# Reshaping a nanobody against a SnoaL-like protein

The target was a SnoaL-like domain-containing protein from Actinomycetes, possibly one domain of a longer chain.

Target sequence: MSSAHLTPATDLAGYLTRYAEEITFGDEEPGTVMDRYHTPDYELVNDGILLDRQRLLDHVHSGRRRAAAVRVEVDEALVSGDRVAARYRLTASMRRGNVISTEIHMFGRLADDGRLRRATQLTRTIPASDGGATGP

Starting nanobody: EVQLVESGGGVVQPGGSLRLSCAASGSTFSEYILYWYRQAAGIERELIATISEDGTPSYVDSVKGRFTISRDNSENTMYLQMNSLRAEDTGLYYCAALKMDGVTSRAYWGQGTLVTVSS

Co-folded model of the target and the binder:
């Protein structure tokens, strides 16, 4: 087999869907999966919180204990030079039975090898139902 | 939804100490990773300390040995003990909380408490 692994540069939408499953449910060590798609100095700013590789690994361990299923639906994905942008929805089914859906807007920068070096994202939880009324 | 309120900021001389508190309402801290950030004027907000769900702390190099983060889940409160304060520690100090339910996350932020280190 000589097919290249996909990278954020070559298939941004594919990266978003495959990484979520691989990092949460795969048999590989989390660090190996992260390094496949992200540079060693990768930083994610998530809703204003800076997460480097070690902090992301800490979060992955929590997700592996709690999630039963994950699905990513990519609504838009763009790559231009070393820049990427995406809008996608992530739905997580938790082992406790609840389901959480999140809309994510993401911008990022690529390294020369096609891996993600930096990303910034804003998230919004998708509510099950919104009424038209406001509280007192 | 989680609301966070910092307290304990103030004016202190170099070499002094302060203890900051971050109290949560609306949810319990036990499932959250907690953070302290600071922001000096004209500079981007920077992480200074993190404490995991199980209480394991982590610090950036500039505060190691001087600052101690801790949490009290029964009181829904996180603390930052700041010792040997320096002028460069001046800034707005924010607490933040992040819950990652598998591959989802949302962060909540406090409004900040001001720390001024001056002679």
């Amino acid at each position: 087999m000589s097919s290249a692994h996909l990278t954020p540069a070559t298939d941004l939408a594919g990266y978003l869907t495959r990484y979520a499953e691989e990092i949460t449910f795969g048999d590989e060590e989390p660090g190996t999966v992260m390094d496949r798609y992200h540079t060693p100095d990768y930083e994610l700013v998530n809703d204003g919180i800076l997460l480097d590789r070690q902090r992301l690994l800490d979060h992955v361990h929590s997700g592996r204990r709690r999630a039963a299923a994950v699905r990513v639906e990519v609504d838009e994905a763009l790559v231009s030079g070393d820049r990427v942008a995406a809008r996608y929805r992530l739905t997580a089914s938790m082992r406790r039975g609840n389901v959480i859906s999140t809309e994510i807007h993401m911008f990022g920068r690529l390294a020369d090898d096609g891996r993600l070096r930096r990303a910034t994202q804003l998230t919004r939880t998708i509510p099950a139902s919104d009424g038209g009324a406001t509280g007192p | 939804e989680v609301q966070l309120v910092e307290s304990g900021g103030g004016v202190v001389q170099p070499g002094g100490s302060l203890r900051l508190s971050c109290a949560a309402s609306g949810s319990t801290f036990s499932e959250y990773i907690l953070y302290w950030y600071r922001q000096a004027a004209g500079i981007e907000r920077e992480l200074i300390a993190t404490i995991s769900e199980d209480g394991t702390p982590s610090y950036v190099d500039s505060v190691k040995g001087r600052f101690t983060i801790s949490r009290d889940n029964s009181e829904n409160t996180m603390y930052l003990q700041m010792n040997s304060l320096r002028a460069e520690d001046t800034g707005l100090y924010y607490c933040a909380a992040l819950k990652m339910d598998g591959v989802t996350s949302r962060a909540y932020w406090g409004q900040g408490t001001l720390v001024t280190v001056s002679s």

The site combined an exposed strand carrying target Ile49 and Leu51, a polar helix running from Arg55 through His59 to Arg66, and a largely hydrophobic pocket around Thr24 and Leu90. Nanobody Tyr35, Tyr37 and Trp109 gathered around the strand, CDR1 and CDR2 met the helix, and CDR3 reached into the pocket.

All structures and binding effects described here were computed by a model, not measured in a laboratory. Each mutant was made from the baseline, meaning the best design so far, and compared with it. Numbering is sequential along each chain and follows no antibody scheme.

## CDR3 and the pocket

The first mutant combined V103H and A107Y. Val103 had rested against target Thr24, Val70 and Leu90, while Ala107 grazed target Asn46, Asp47 and Ile49. The pair scored far below the baseline and was dropped. The model could not place this mutant reliably, so no contacts explained the result, although both larger side chains may have been hard to accommodate.

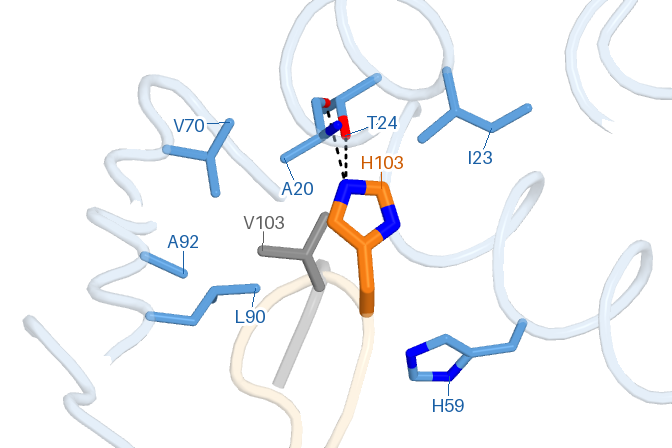
V103H is shown near target Thr24, Val70 and Leu90, with the old side chain gray, the new one orange and target residues blue. These views use one predicted model apiece and draw its polar contacts as dashes; the description keeps to bonds found in a majority of the models.

Next came S58N and V103T, replacing a serine hydrogen-bonded to target Arg55 and the same pocket valine. The change was predicted to be neutral, and the baseline stayed. Asn58 found no lasting partner, Thr103 met target Ala20 and Ile23, and nanobody Glu53 gained salt bridges to target Arg65 and Arg66. Threonine's valine-like shape probably helped it fit.

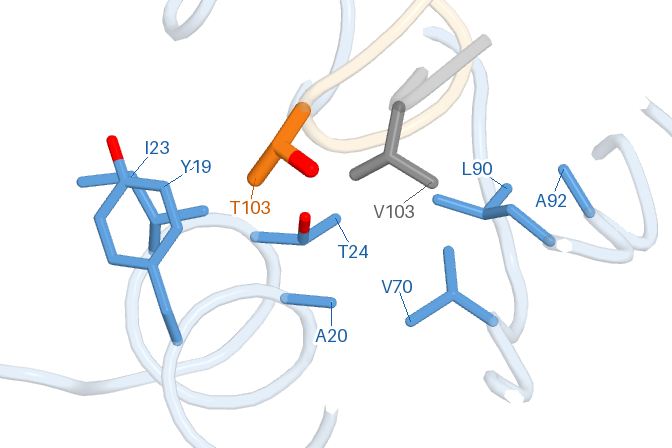
V103T is shown among target Ala20, Ile23 and Leu90.

G102F and A107P altered two lightly engaged residues, Gly102 beside target Gly63 and Ala107 beside target Asp47. By the model, this mutant was less likely to bind, and it was discarded. Phe102 reached target Ala67, Val70, Leu90 and Ala92, and Pro107 lay against target Asp47 and Ile49. However, nanobody Met100 left target His59, and Trp109 lost its hydrogen bond to the target Asp47 backbone. The new packing may have cost more than it offered.

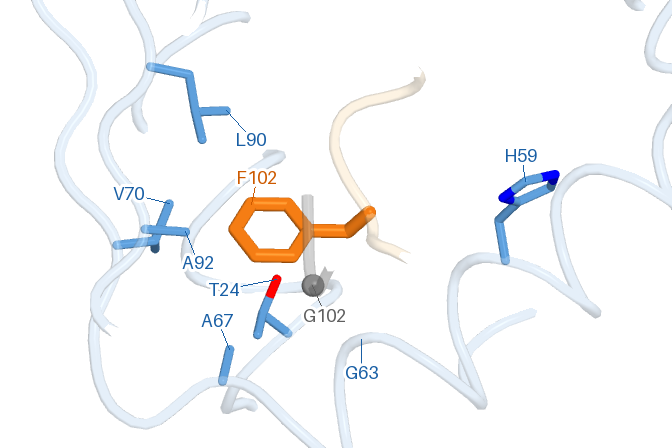
G102F is shown with target Gly63, Ala67, Val70 and Leu90.

M100W and D101L replaced a methionine lying on target His59 and an aspartate lying on target Met94. This mutant scored above the baseline and took its place. In a shifted pose, Trp100 contacted target Leu56, His59 and Val60, with a backbone hydrogen bond to Arg66, while Leu101 met target Met94 and Ile100. Nanobody Val103 gained target Tyr19 and Ala20. A broad ring and an uncharged side chain plausibly suited these mostly nonpolar surroundings, though neither was tested alone.

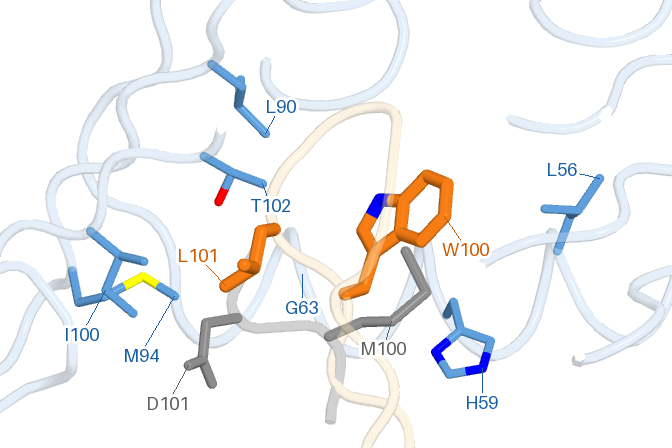
M100W and D101L are shown with target Leu56, His59, Met94 and Ile100.

L98K and G102L followed. Leu98 had bridged target Ile49 and His59, and Gly102 had brushed target Thr24 and Val70. The pair was predicted to be strongly deleterious and was not kept. Lys98 retained only Ile49, and Leu102 reached target Leu90, but the recently gained contacts with target Leu56, Tyr19 and Ala20 disappeared. Burying a charge, crowding the loop, or both could have been responsible.

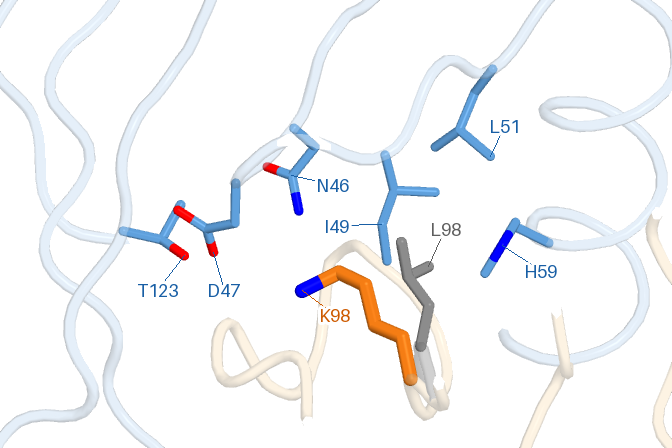
L98K is shown beside target Ile49, Leu51 and His59.

## The helix face and the neighbouring strands

I33Y changed a CDR1 residue touching target Asp58 and His59, while K99Q changed a CDR3 lysine lying against target Arg66, near the similarly charged Arg96. Predicted to be beneficial, both substitutions entered the baseline. Tyr33 packed against target Arg55 and His59 and hydrogen-bonded to Arg55, whereas Gln99 only skimmed target Ile100. The aromatic ring may have covered the helix better; any benefit from removing the charge could not be separated out.

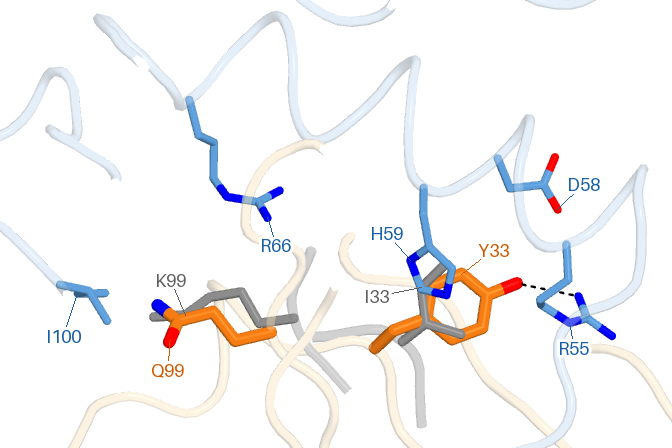
I33Y and K99Q are shown with target Arg55, His59 and Arg66.

E53W and T104W replaced two polar residues. Glu53 in CDR2 had formed a hydrogen bond with target Ser62 and a salt bridge with Arg66; Thr104 in CDR3 had hydrogen-bonded to target Asn46 and Gln121 and touched target Ile104. The mutant scored below the baseline and was set aside. Trp53 lay on target Asp58, His59 and Ser62, and Trp104 on target Leu90, Ala92 and Ile104. Losing the salt bridge or overfilling the pocket may have outweighed this packing.

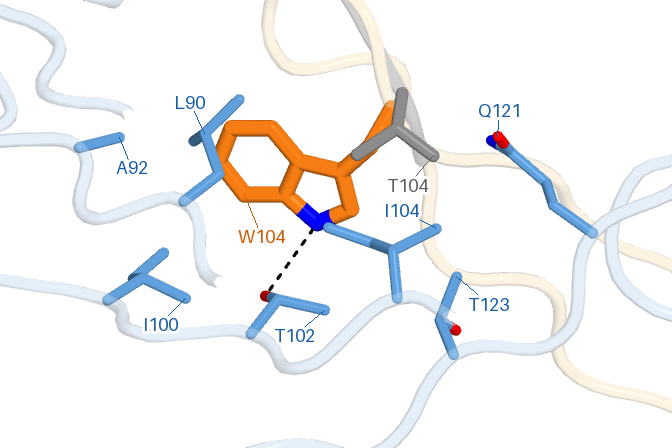
T104W is shown among target Leu90, Ala92, Ile104 and Gln121.

In CDR1, E31T replaced a glutamate salt-bridged to target Arg96, and Y33F replaced the tyrosine bonded to target Arg55. The mutant scored level with the baseline, which was retained. Thr31 touched target Arg66, and Phe33 covered target Asp58, His59 and Ser62. This suggested that the ring mattered more than its hydroxyl.

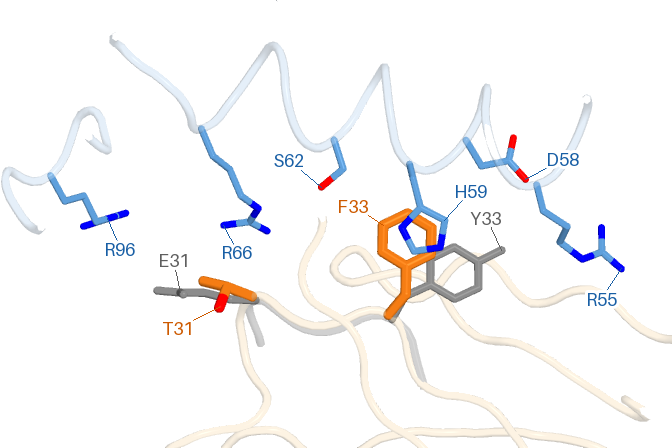
Y33F and E31T are shown with target Arg55, His59, Arg66 and Arg96.

Y33V and W100F shrank two aromatics, Tyr33 on target Arg55 and His59, and Trp100 on target Leu56 and His59. The model rated binding less likely, so both originals stayed. Val33 hardly reached His59, Phe100 kept only that contact, and nanobody Tyr35 lost its hydrogen bond to the same histidine. Thinner coverage of the helix was a likely cause.

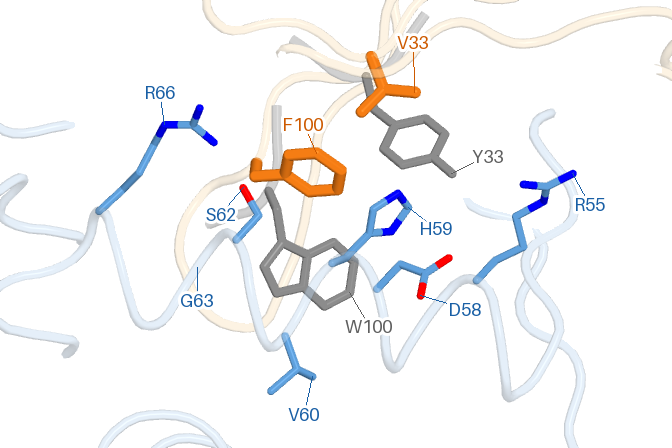
W100F and Y33V are shown along target Arg55, His59 and Val60.

Y35V and L98Q came next. Tyr35 had touched target Ile49 and hydrogen-bonded to His59, while Leu98 had nestled among target Ile49, Leu51 and His59. The combination was predicted to be deleterious and was dropped. Val35 made no persistent contact, and Gln98 held only Ile49. Together they probably loosened the packing between strand and helix.

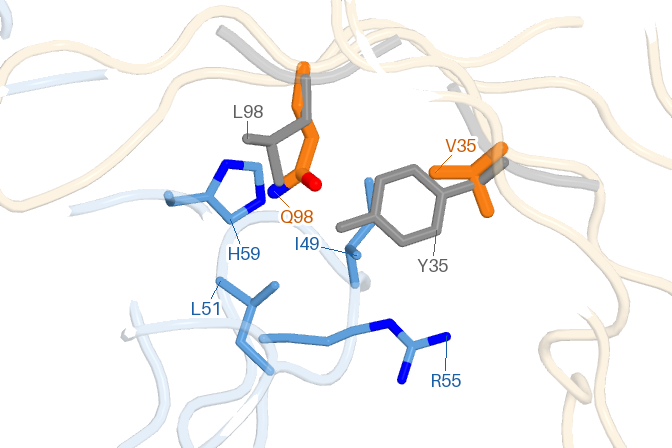
L98Q and Y35V are shown with target Ile49, Leu51 and His59.

Q99F and T104L replaced the glutamine skimming target Ile100 and the threonine bonded to target Asn46 and Gln121. This mutant scored far below the baseline and went no further. Phe99 settled on target Ile100, which nanobody Leu101 lost, and Leu104 met target Leu90 without the threonine's hydrogen bonds. The added bulk may have displaced the loop.

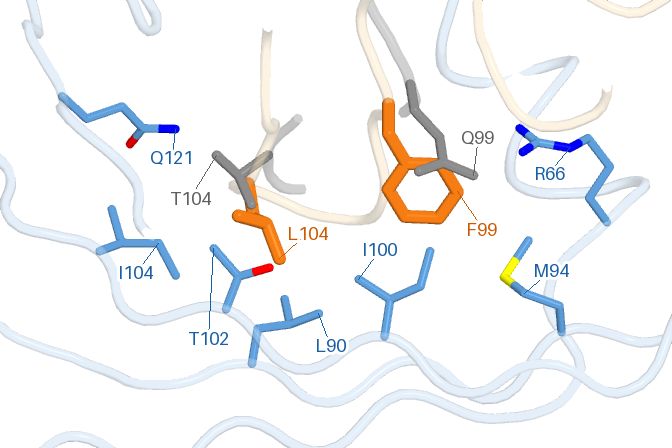
T104L and Q99F are shown with target Leu90, Ile100 and Gln121.

Y33I and W100F again changed the two aromatics on target His59. The prediction was deleterious, leaving the baseline unchanged. Ile33 touched His59 but missed target Arg55, and Phe100 touched target His59 and Gly63 but missed Leu56. Shorter reach again seemed costly, although the shared W100F could have explained both this result and the one with Y33V.

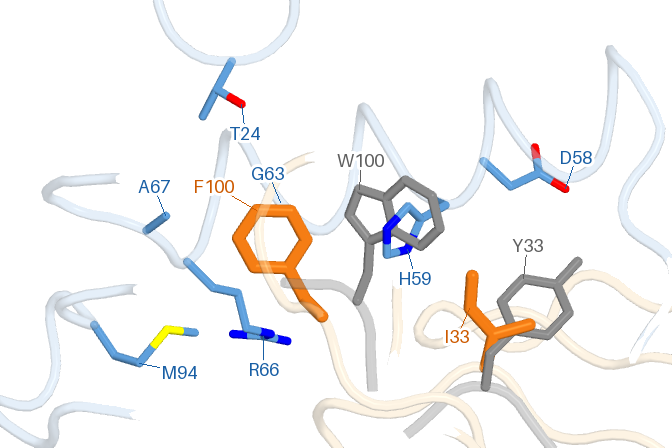
W100F and Y33I are shown near target Asp58, His59 and Gly63.

## The pocket and its rim

Q99K and T104A revisited the glutamine near target Ile100 and the threonine bonded to target Asn46 and Gln121. By the model, this mutant was far more likely to bind, and it became the baseline. Lys99 returned to target Arg66 despite the nearby Arg96. Ala104 kept its contact with target Ile104 but gave up both hydrogen bonds. Elsewhere, nanobody Trp100 gained target Asn46, and Tyr35 gained target Arg55. A small residue at 104 may have let the loop seat better, consistent with the tryptophan and leucine results, but the lysine could also have contributed.

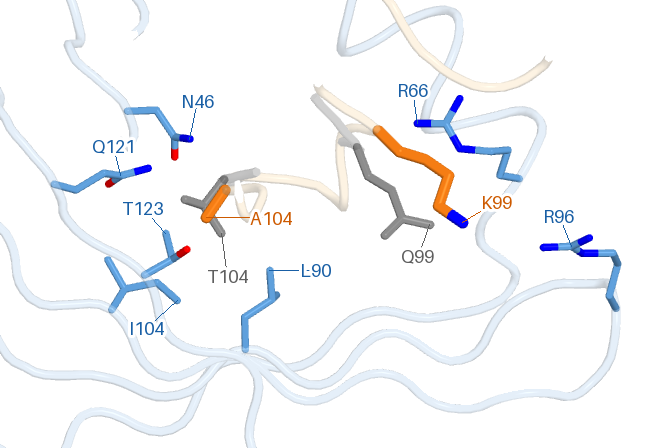
T104A and Q99K are shown with target Asn46, Arg66, Ile104 and Gln121.

G102F and V103Y enlarged a glycine grazing target Ile23 and Thr24 and a valine seated against target Tyr19, Ala20 and Leu90. Predicted to be strongly deleterious, the pair was rejected. Phe102 contacted target Thr24, Val70 and Leu90, and Tyr103 met target Tyr19 and Tyr88, but nanobody Lys99 and Trp100 lost their interactions with target Arg66. The pocket apparently could not take both rings without disturbing the loop.

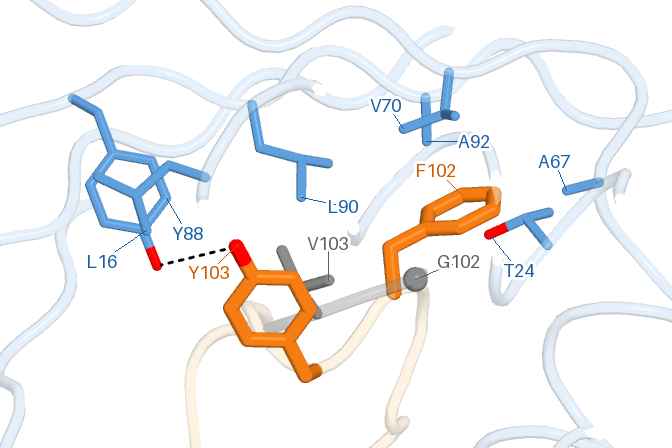
V103Y and G102F are shown among target Thr24, Val70, Tyr88 and Leu90.

E31I and Y33V replaced a glutamate now resting on target Arg66 and the tyrosine spanning target Arg55 and His59. The mutant scored below the baseline and was not adopted. Ile31 still touched Arg66, but Val33 reached only His59, and nanobody Tyr35 also lost target Arg55. This fitted a preference for a ring at 33, though E31I may have shared the cost.

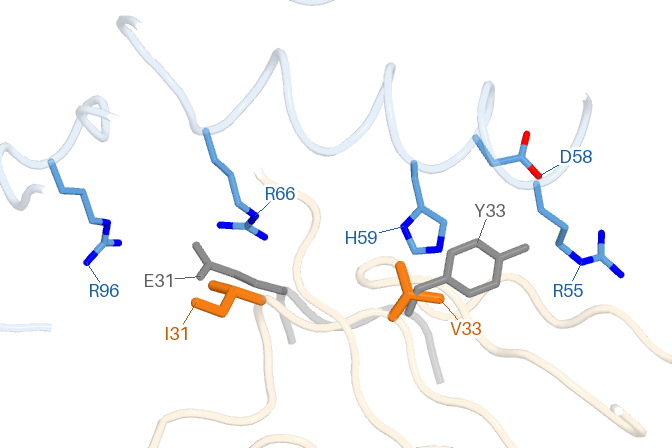
Y33V and E31I are shown with target Arg55, His59 and Arg66.

## The assembled interface

The best design carried I33Y, M100W, D101L and T104A, with Lys99 restored. It scored far above the starting nanobody, and its interface was predicted with confidence.

Final nanobody: EVQLVESGGGVVQPGGSLRLSCAASGSTFSEYYLYWYRQAAGIERELIATISEDGTPSYVDSVKGRFTISRDNSENTMYLQMNSLRAEDTGLYYCAALKWLGVASRAYWGQGTLVTVSS

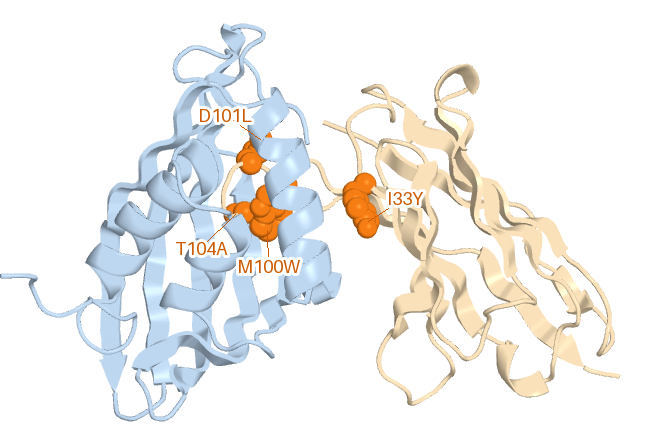
The final complex is shown with the target pale blue, the nanobody pale orange and the substituted side chains as orange spheres.

The predictions favored aromatic coverage of the helix around target His59: tyrosine or phenylalanine at nanobody position 33, Tyr35, and the large ring of Trp100. Nanobody Leu98 linked that helix to target Ile49, where framework Tyr37 and Trp109 added packing and hydrogen bonds to the nearby target backbone. At the polar rim, nanobody Glu53 paired with target Ser62 and Arg66.

Within CDR3, the model favored hydrophobic Leu101 followed by compact residues: glycine at 102, a valine-sized side chain at 103 and alanine at 104. It disfavored mutants with added bulk at 102 to 104, polar residues at 98, or aliphatic replacements for the rings at 33 and 35. Because substitutions came in pairs, these preferences remained inferences, but extra pocket contacts repeatedly failed to improve predicted binding when they came with bulkier side chains at 102 to 104.